Student: How does a nanobody grip a largely helical surface that mixes greasy side chains with polar and charged ones? Burying the first kind can help, but burying the second without partners is costly. That is the problem posed by this STAS domain-containing protein from Micromonospora.

Target: MPVLATCAEIQDPQTIHHAVETMHFLAPLDEARALQAIAAVVPSNGPYASDSLAGDFLMPYLQRLLAEQRHLVLVDLVGVAAFRHLLDVFAAAGNGTALALAYSFADVFR

Starting nanobody: DVQLVESGGGLVQPGGSLRLSCAASESITNANILAWYRQGPGEQRELVAVIIGRSTTNYADSVKGRFTISRDNAKNMVYLLMSNLRPEDTAVYYCNRFLGSPWGQGTQVTVSS

Structure prediction before any mutation:
Amino acid sequence: MPVLATCAEIQDPQTIHHAVETMHFLAPLDEARALQAIAAVVPSNGPYASDSLAGDFLMPYLQRLLAEQRHLVLVDLVGVAAFRHLLDVFAAAGNGTALALAYSFADVFR
Amino acid sequence: DVQLVESGGGLVQPGGSLRLSCAASESITNANILAWYRQGPGEQRELVAVIIGRSTTNYADSVKGRFTISRDNAKNMVYLLMSNLRPEDTAVYYCNRFLGSPWGQGTQVTVSS
């Protein structure tokens, strides 16, 4: 199993964050698609979610989506799964904001 | 270049079960979102199940509780376990990844008395 975990951690964190910033910049064009694209590039494992830059960038974005745009981004099964993926990854990395948001969704999404 | 080959379909009675398989020609470890779609007779292709990362899943309401998506990155496989099948599940089933591969031929599932 160690070989499988190592293979899952191939992506460079700086490259991941550049992609995340690009998708976030384009988000006003299509908020639902941007969320799904960001979830597609953020890996389940590896150092990206542990980097304070990543958390400081993405957690305000997720909070705003939940507060202001859930009717646009959390309506289809991919959008809900994308949101949960990002919360789960950052919560597993110990991000306190992600833990609080995941708690808020426990009775709806968990 | 990346090909996805579906298999495991067949004719089954209502209430029966099948496991569909999707073999990728290249590693899917970096394909963070994988999904199963289906297209019934005269219908548009619809998303029925998605897996993001290792275990974050979601399902169309019509299949929730009956279908299970999973992945095995070591084998480059995606699976759809279908149980308690109904006639309305009759369709050609396709797998794909978000930000896409070309569609495969699919695998036919027919649920009939």

Tutor: The structures and binding effects here, however plausible, are only predictions. Numbering runs sequentially along each chain, without an antibody scheme. Each variant is built on the incumbent, the best design so far, and compared with it.

Student: Consider Asn32→Phe in CDR1. Does it raise, lower or preserve predicted binding?

Tutor: It lowers it. Neither this variant nor the start docks convincingly, so contacts cannot say why.

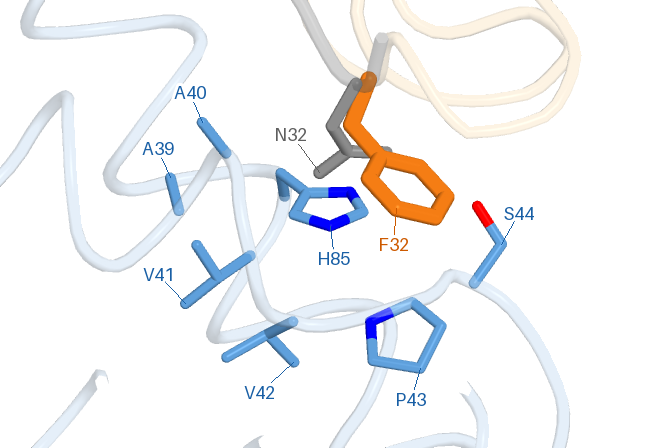
Asn32→Phe near target Ala39, Ala40 and Val42, with the old side chain gray, the new one orange and target residues blue. Throughout, dashed lines are the polar contacts of just the one model drawn; the text follows the consensus of the predictions, so the two can differ.

Student: Would swapping the incumbent for Val50→Ala, in CDR2, improve predicted binding?

Tutor: No, a setback. Trimming the side chain leaves the binding mode just as uncertain, and the start remains the incumbent.

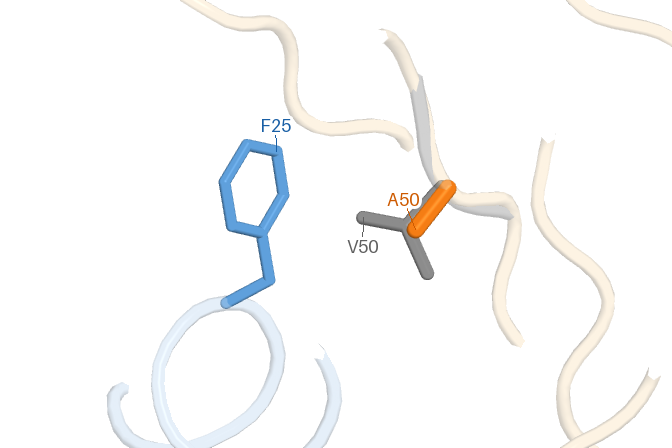
Val50→Ala near target Phe25, with the old binder laid onto the new pose.

Student: Does Phe98→Tyr, in CDR3, make a weaker binder in the model?

Tutor: Not weaker; stronger, in fact. A credible pose emerges, with Tyr98 resting against target Gln36 and Val78 and hydrogen-bonding to Gln36. The added hydroxyl plausibly suits a spot where polar and greasy groups meet. This becomes the incumbent.

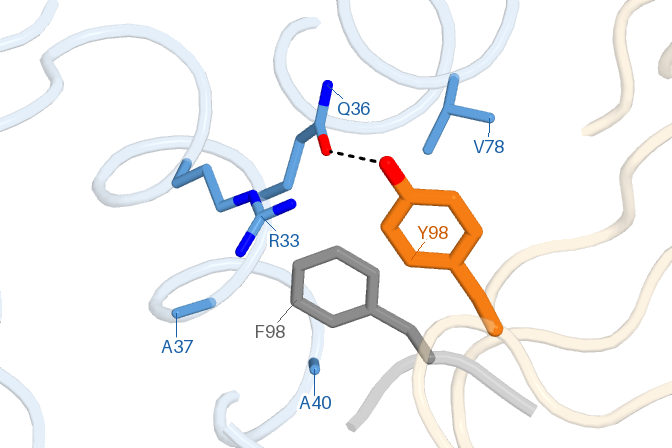
Phe98→Tyr beside target Gln36 and Val78.

Student: Is the Thr56→Ser variant a weaker or stronger predicted partner?

Tutor: Weaker, it appears. In CDR2, Thr56 lies against target Ala81, Arg84 and His85. Serine keeps the hydroxyl but lacks the methyl, and the pose becomes unreliable, perhaps because this arrangement needs that packing.

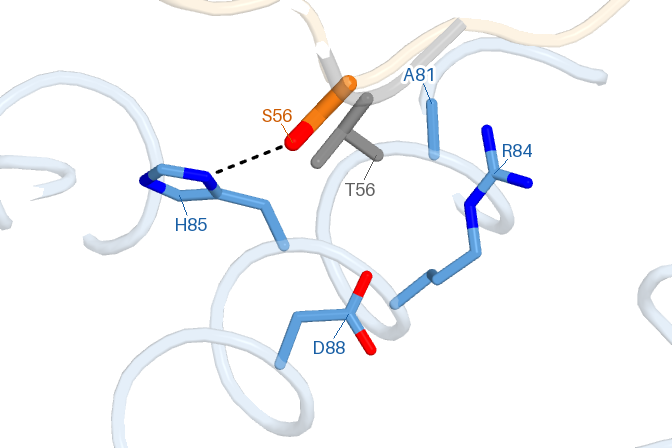
Thr56→Ser beside target Ala81, Arg84 and His85.

Student: Say what Gly53→Ser + Thr56→Ser + Asn58→Ile does to the modelled interaction.

Tutor: It loosens it greatly, leaving no dependable pose. In the incumbent's CDR2, Gly53 grazes target Ser44 and His85, while Asn58 packs against target Leu77 and hydrogen-bonds to its backbone. Isoleucine's side chain cannot make that bond, but Ser56 already hurts alone, so blame cannot be apportioned.

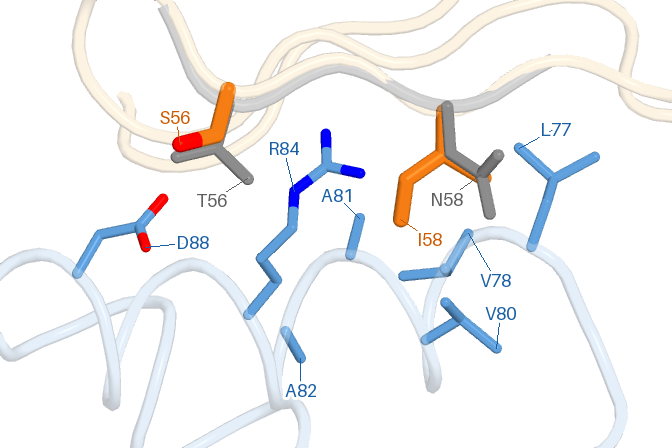
Asn58→Ile and Thr56→Ser laid onto the earlier pose, near target Leu77, Ala81 and Arg84.

Student: In the computational model, does Thr56→Ile tighten or loosen the complex?

Tutor: It loosens it sharply, and the docking becomes uncertain. Isoleucine branches like threonine but is larger and wholly nonpolar, so extra grease is apparently no help beside target Arg84 and His85.

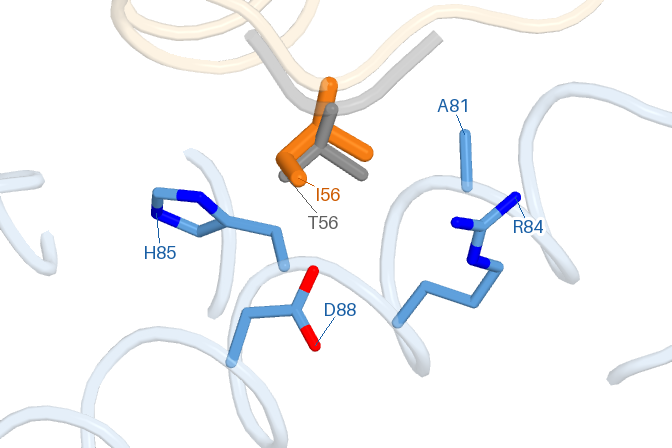
Thr56→Ile beside target Ala81, Arg84 and His85.

Student: Consider Gly53→Ile alone. Does predicted binding rise, fall or hold?

Tutor: It falls steeply, with no trustworthy pose. Glycine only brushes target Ser44 and His85, but there may be no room for a side chain, or the loop may need glycine's backbone freedom.

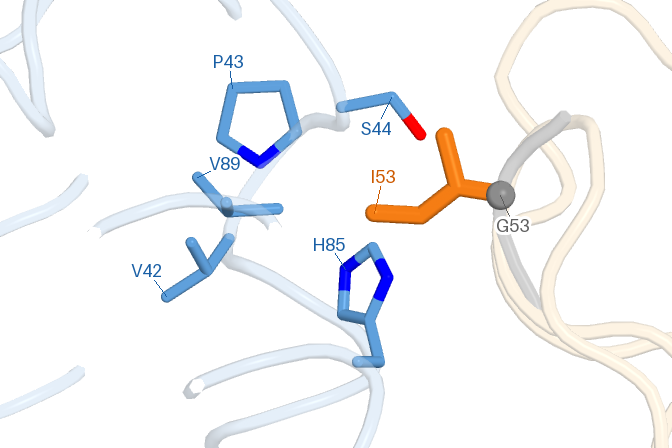
Gly53→Ile laid onto the earlier pose, near target Ser44 and His85.

Student: Would Thr57→Lys improve on the incumbent's predicted binding?

Tutor: No, it's a lateral change. Both residues hydrogen-bond to target Arg84 through their own backbone, which probably explains why the side chain matters little. Thr57 stays.

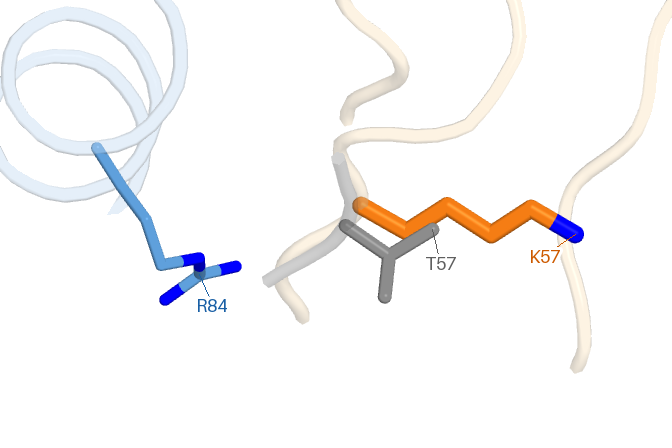
Thr57→Lys beside target Arg84.

Student: Does Leu99→Tyr weaken the computed binding?

Tutor: No, it strengthens it. This CDR3 leucine has no persistent contact, whereas tyrosine packs against target Ala40 and hydrogen-bonds to the backbone of Gln36 and Ala37. That new anchor seems to outweigh binder Tyr98 losing its packing on Gln36. Tyr99 is carried forward.

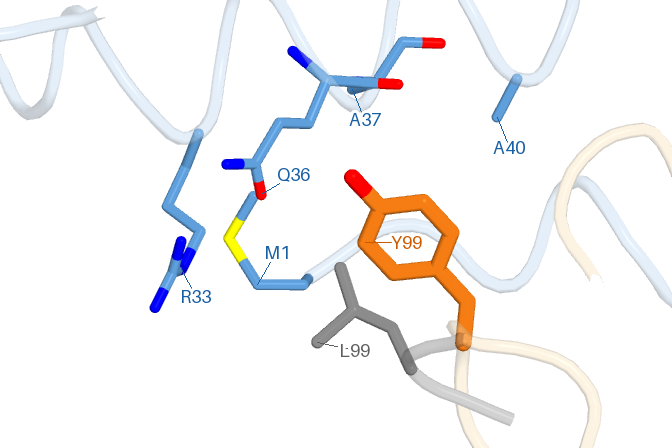
Leu99→Tyr beside target Gln36, Ala37 and Ala40.

Student: Is Asn58→Lys a weaker or stronger partner in the model?

Tutor: Much weaker, it appears, and no longer reliably placed. Asparagine's short amide reaches the backbone of target Leu77. Lysine is probably too long to copy that geometry, and it brings positive charge near target Arg84.

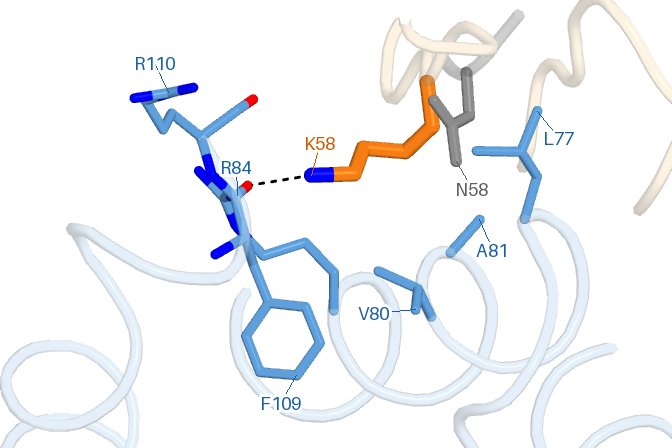
Asn58→Lys near target Leu77, Val80, Ala81 and Arg84.

Student: Say what Asn32→Asp + Ser55→His + Thr56→Ala does to the predicted interaction.

Tutor: It tightens it, and the pose shifts. Asn32 packs on target Ala40 and bonds to the backbone of Ala39, Ala40 and Val42, while Asp32 makes no lasting contact. Neither serine nor histidine makes one at position 55. Of threonine's target partners, Ala56 retains only His85.

Elsewhere, binder Ile33 gains packing on target Gln36, and binder Ile52 on target Ala39. Tyr98 loses its hydrogen bond to Gln36, while Tyr99 gains one and leaves Ala40. The new seating may explain the gain, but no single replacement can be credited. All three enter the incumbent.

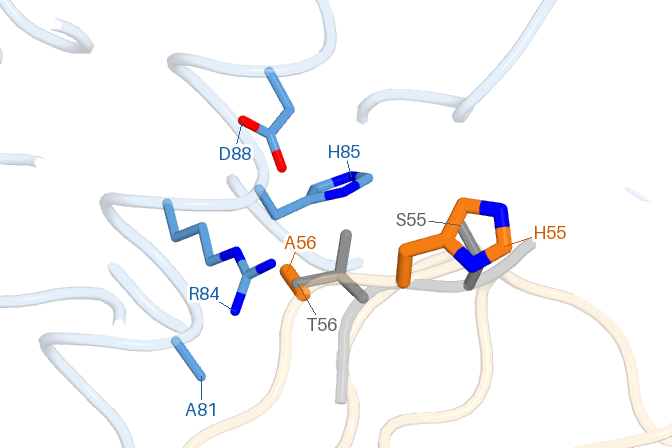
Thr56→Ala and Ser55→His near target Ala81, Arg84 and His85.

Student: Does Arg54→Lys + Tyr98→Ser + Tyr99→Ile tighten or loosen the modelled complex?

Tutor: It loosens it severely, and no clear pose survives. Arg54 has no stable contact to lose, but Tyr98 packs on target Val78, and Tyr99 both packs and hydrogen-bonds with target Gln36. Losing the rings is the likelier cause, though this variant cannot isolate it.

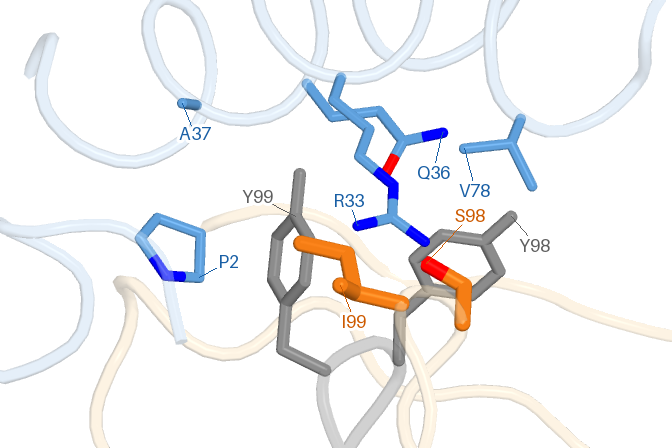
Tyr99→Ile and Tyr98→Ser near target Gln36 and Val78.

Student: Consider Val50→Pro. Does it raise, lower or preserve predicted binding?

Tutor: It raises it. Valine touches target Leu77 and Val78, proline only Val78, so contacts do not explain the gain. Proline's ring might steady the start of CDR2, which the earlier alanine could not do. Pro50 is kept.

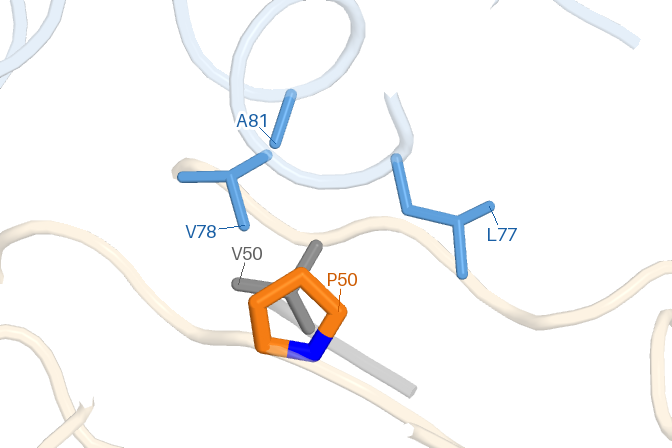
Val50→Pro beside target Leu77 and Val78.

Student: Would trading the incumbent for Asn30→Arg improve predicted binding?

Tutor: No, a major setback. In CDR1, Asn30 merely skims target Glu9 and Ala40. Arginine bonds to the backbone of target Ile10 and Val41 and packs on Pro43. But binder Ile52, Arg54 and His55 lose their packing on target Val78, Glu9 and Ser44, respectively. The new contacts seem to come at CDR2's expense.

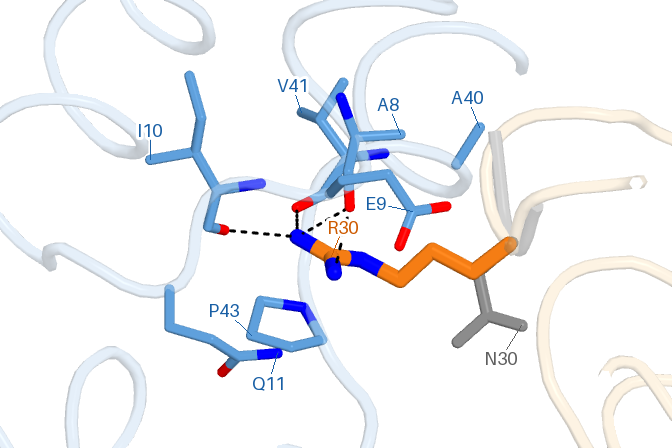
Asn30→Arg near target Ile10, Val41 and Pro43, with the old binder laid onto the new pose.

Student: Does Gly53→Ala make a weaker binder in the model?

Tutor: Yes, far weaker. Gly53 now lightly touches target Ala40, and adding just a methyl leaves the pose unresolved. As with isoleucine, crowding or backbone strain could be responsible.

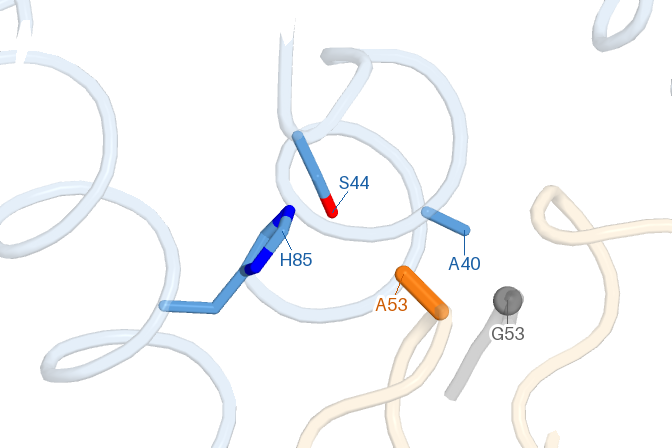
Gly53→Ala near target Ala40, Ser44 and His85.

Student: Is Thr57→Gly + Asn58→Val + Tyr98→Thr a weaker or stronger predicted partner?

Tutor: Far weaker, it appears, without a convincing pose. Valine lacks the amide of Asn58, which bonds to target Leu77 while the residue packs on Leu77, Val80 and Ala81. Threonine removes the ring lying on target Val78, and glycine may slacken the backbone that bonds to target Arg84. Any of these could contribute.

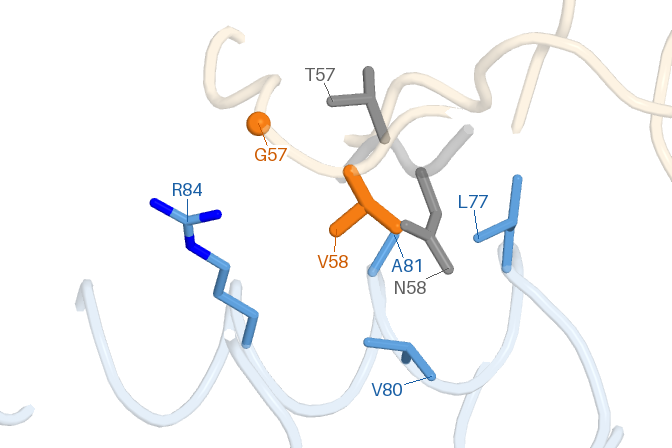
Asn58→Val and Thr57→Gly near target Leu77, Val80, Ala81 and Arg84.

Student: In the model, does Ala56→Thr tighten or loosen the complex?

Tutor: It loosens it greatly. Alanine packs only on target His85, and threonine adds a hydrogen bond to it and packing on Ala81. Binder Ile33 and Tyr98 also gain contacts with target Ala40 and Gln36, respectively. Yet binder Ile52 leaves target Ala40 and Val78, and binder Arg54 leaves target Glu9. Alanine probably lets this loop seat better. Size alone is not the rule, since serine loses to threonine in the earlier setting.

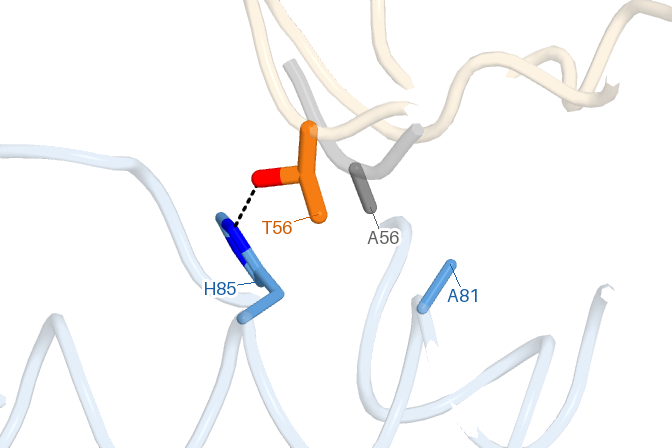
Ala56→Thr beside target Ala81 and His85.

Student: Which design comes out best overall?

Tutor: The one carrying Asn32→Asp + Val50→Pro + Ser55→His + Thr56→Ala + Phe98→Tyr + Leu99→Tyr. It is predicted to bind far better than the start, with a well-defined interface.

Final nanobody: DVQLVESGGGLVQPGGSLRLSCAASESITNADILAWYRQGPGEQRELVAPIIGRHATNYADSVKGRFTISRDNAKNMVYLLMSNLRPEDTAVYYCNRYYGSPWGQGTQVTVSS

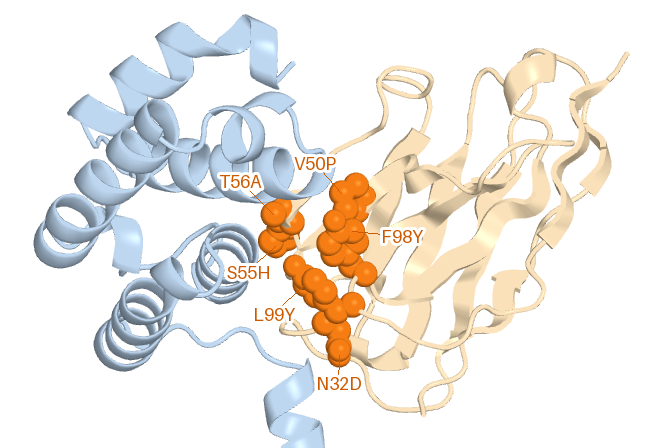
The whole final complex, with the target pale blue, the binder pale orange and side chains that differ from the start as orange spheres.

Student: So what does this target want from a binder?

Tutor: The predictions favor a compact, largely nonpolar CDR2 lying against the helices. Binder Ile52 is central, covering target Gln36, Ala39, Ala40, Val78, Ala81 and Ala82. Pro50 and framework Leu47 meet target Val78 and Leu77, respectively, and Ile33 meets target Gln36. Ile52, Leu47 and Ile33 are never varied, so their importance is inferred from contacts.

The models also favor glycine at binder position 53, alanine at 56 in the final setting, and a short amide at 58 to reach target Leu77's backbone. Position 57 binds target Arg84 through its backbone and accepts threonine or lysine. In CDR3 they favor two tyrosines, Tyr98 on target Val78 and Tyr99 on target Arg33 and Gln36, hydrogen-bonding to the latter.

They disfavor a side chain at 53, bulk at 56, lysine at 58 and arginine at 30. Above all, they discourage new local contacts bought at the cost of CDR2's packing.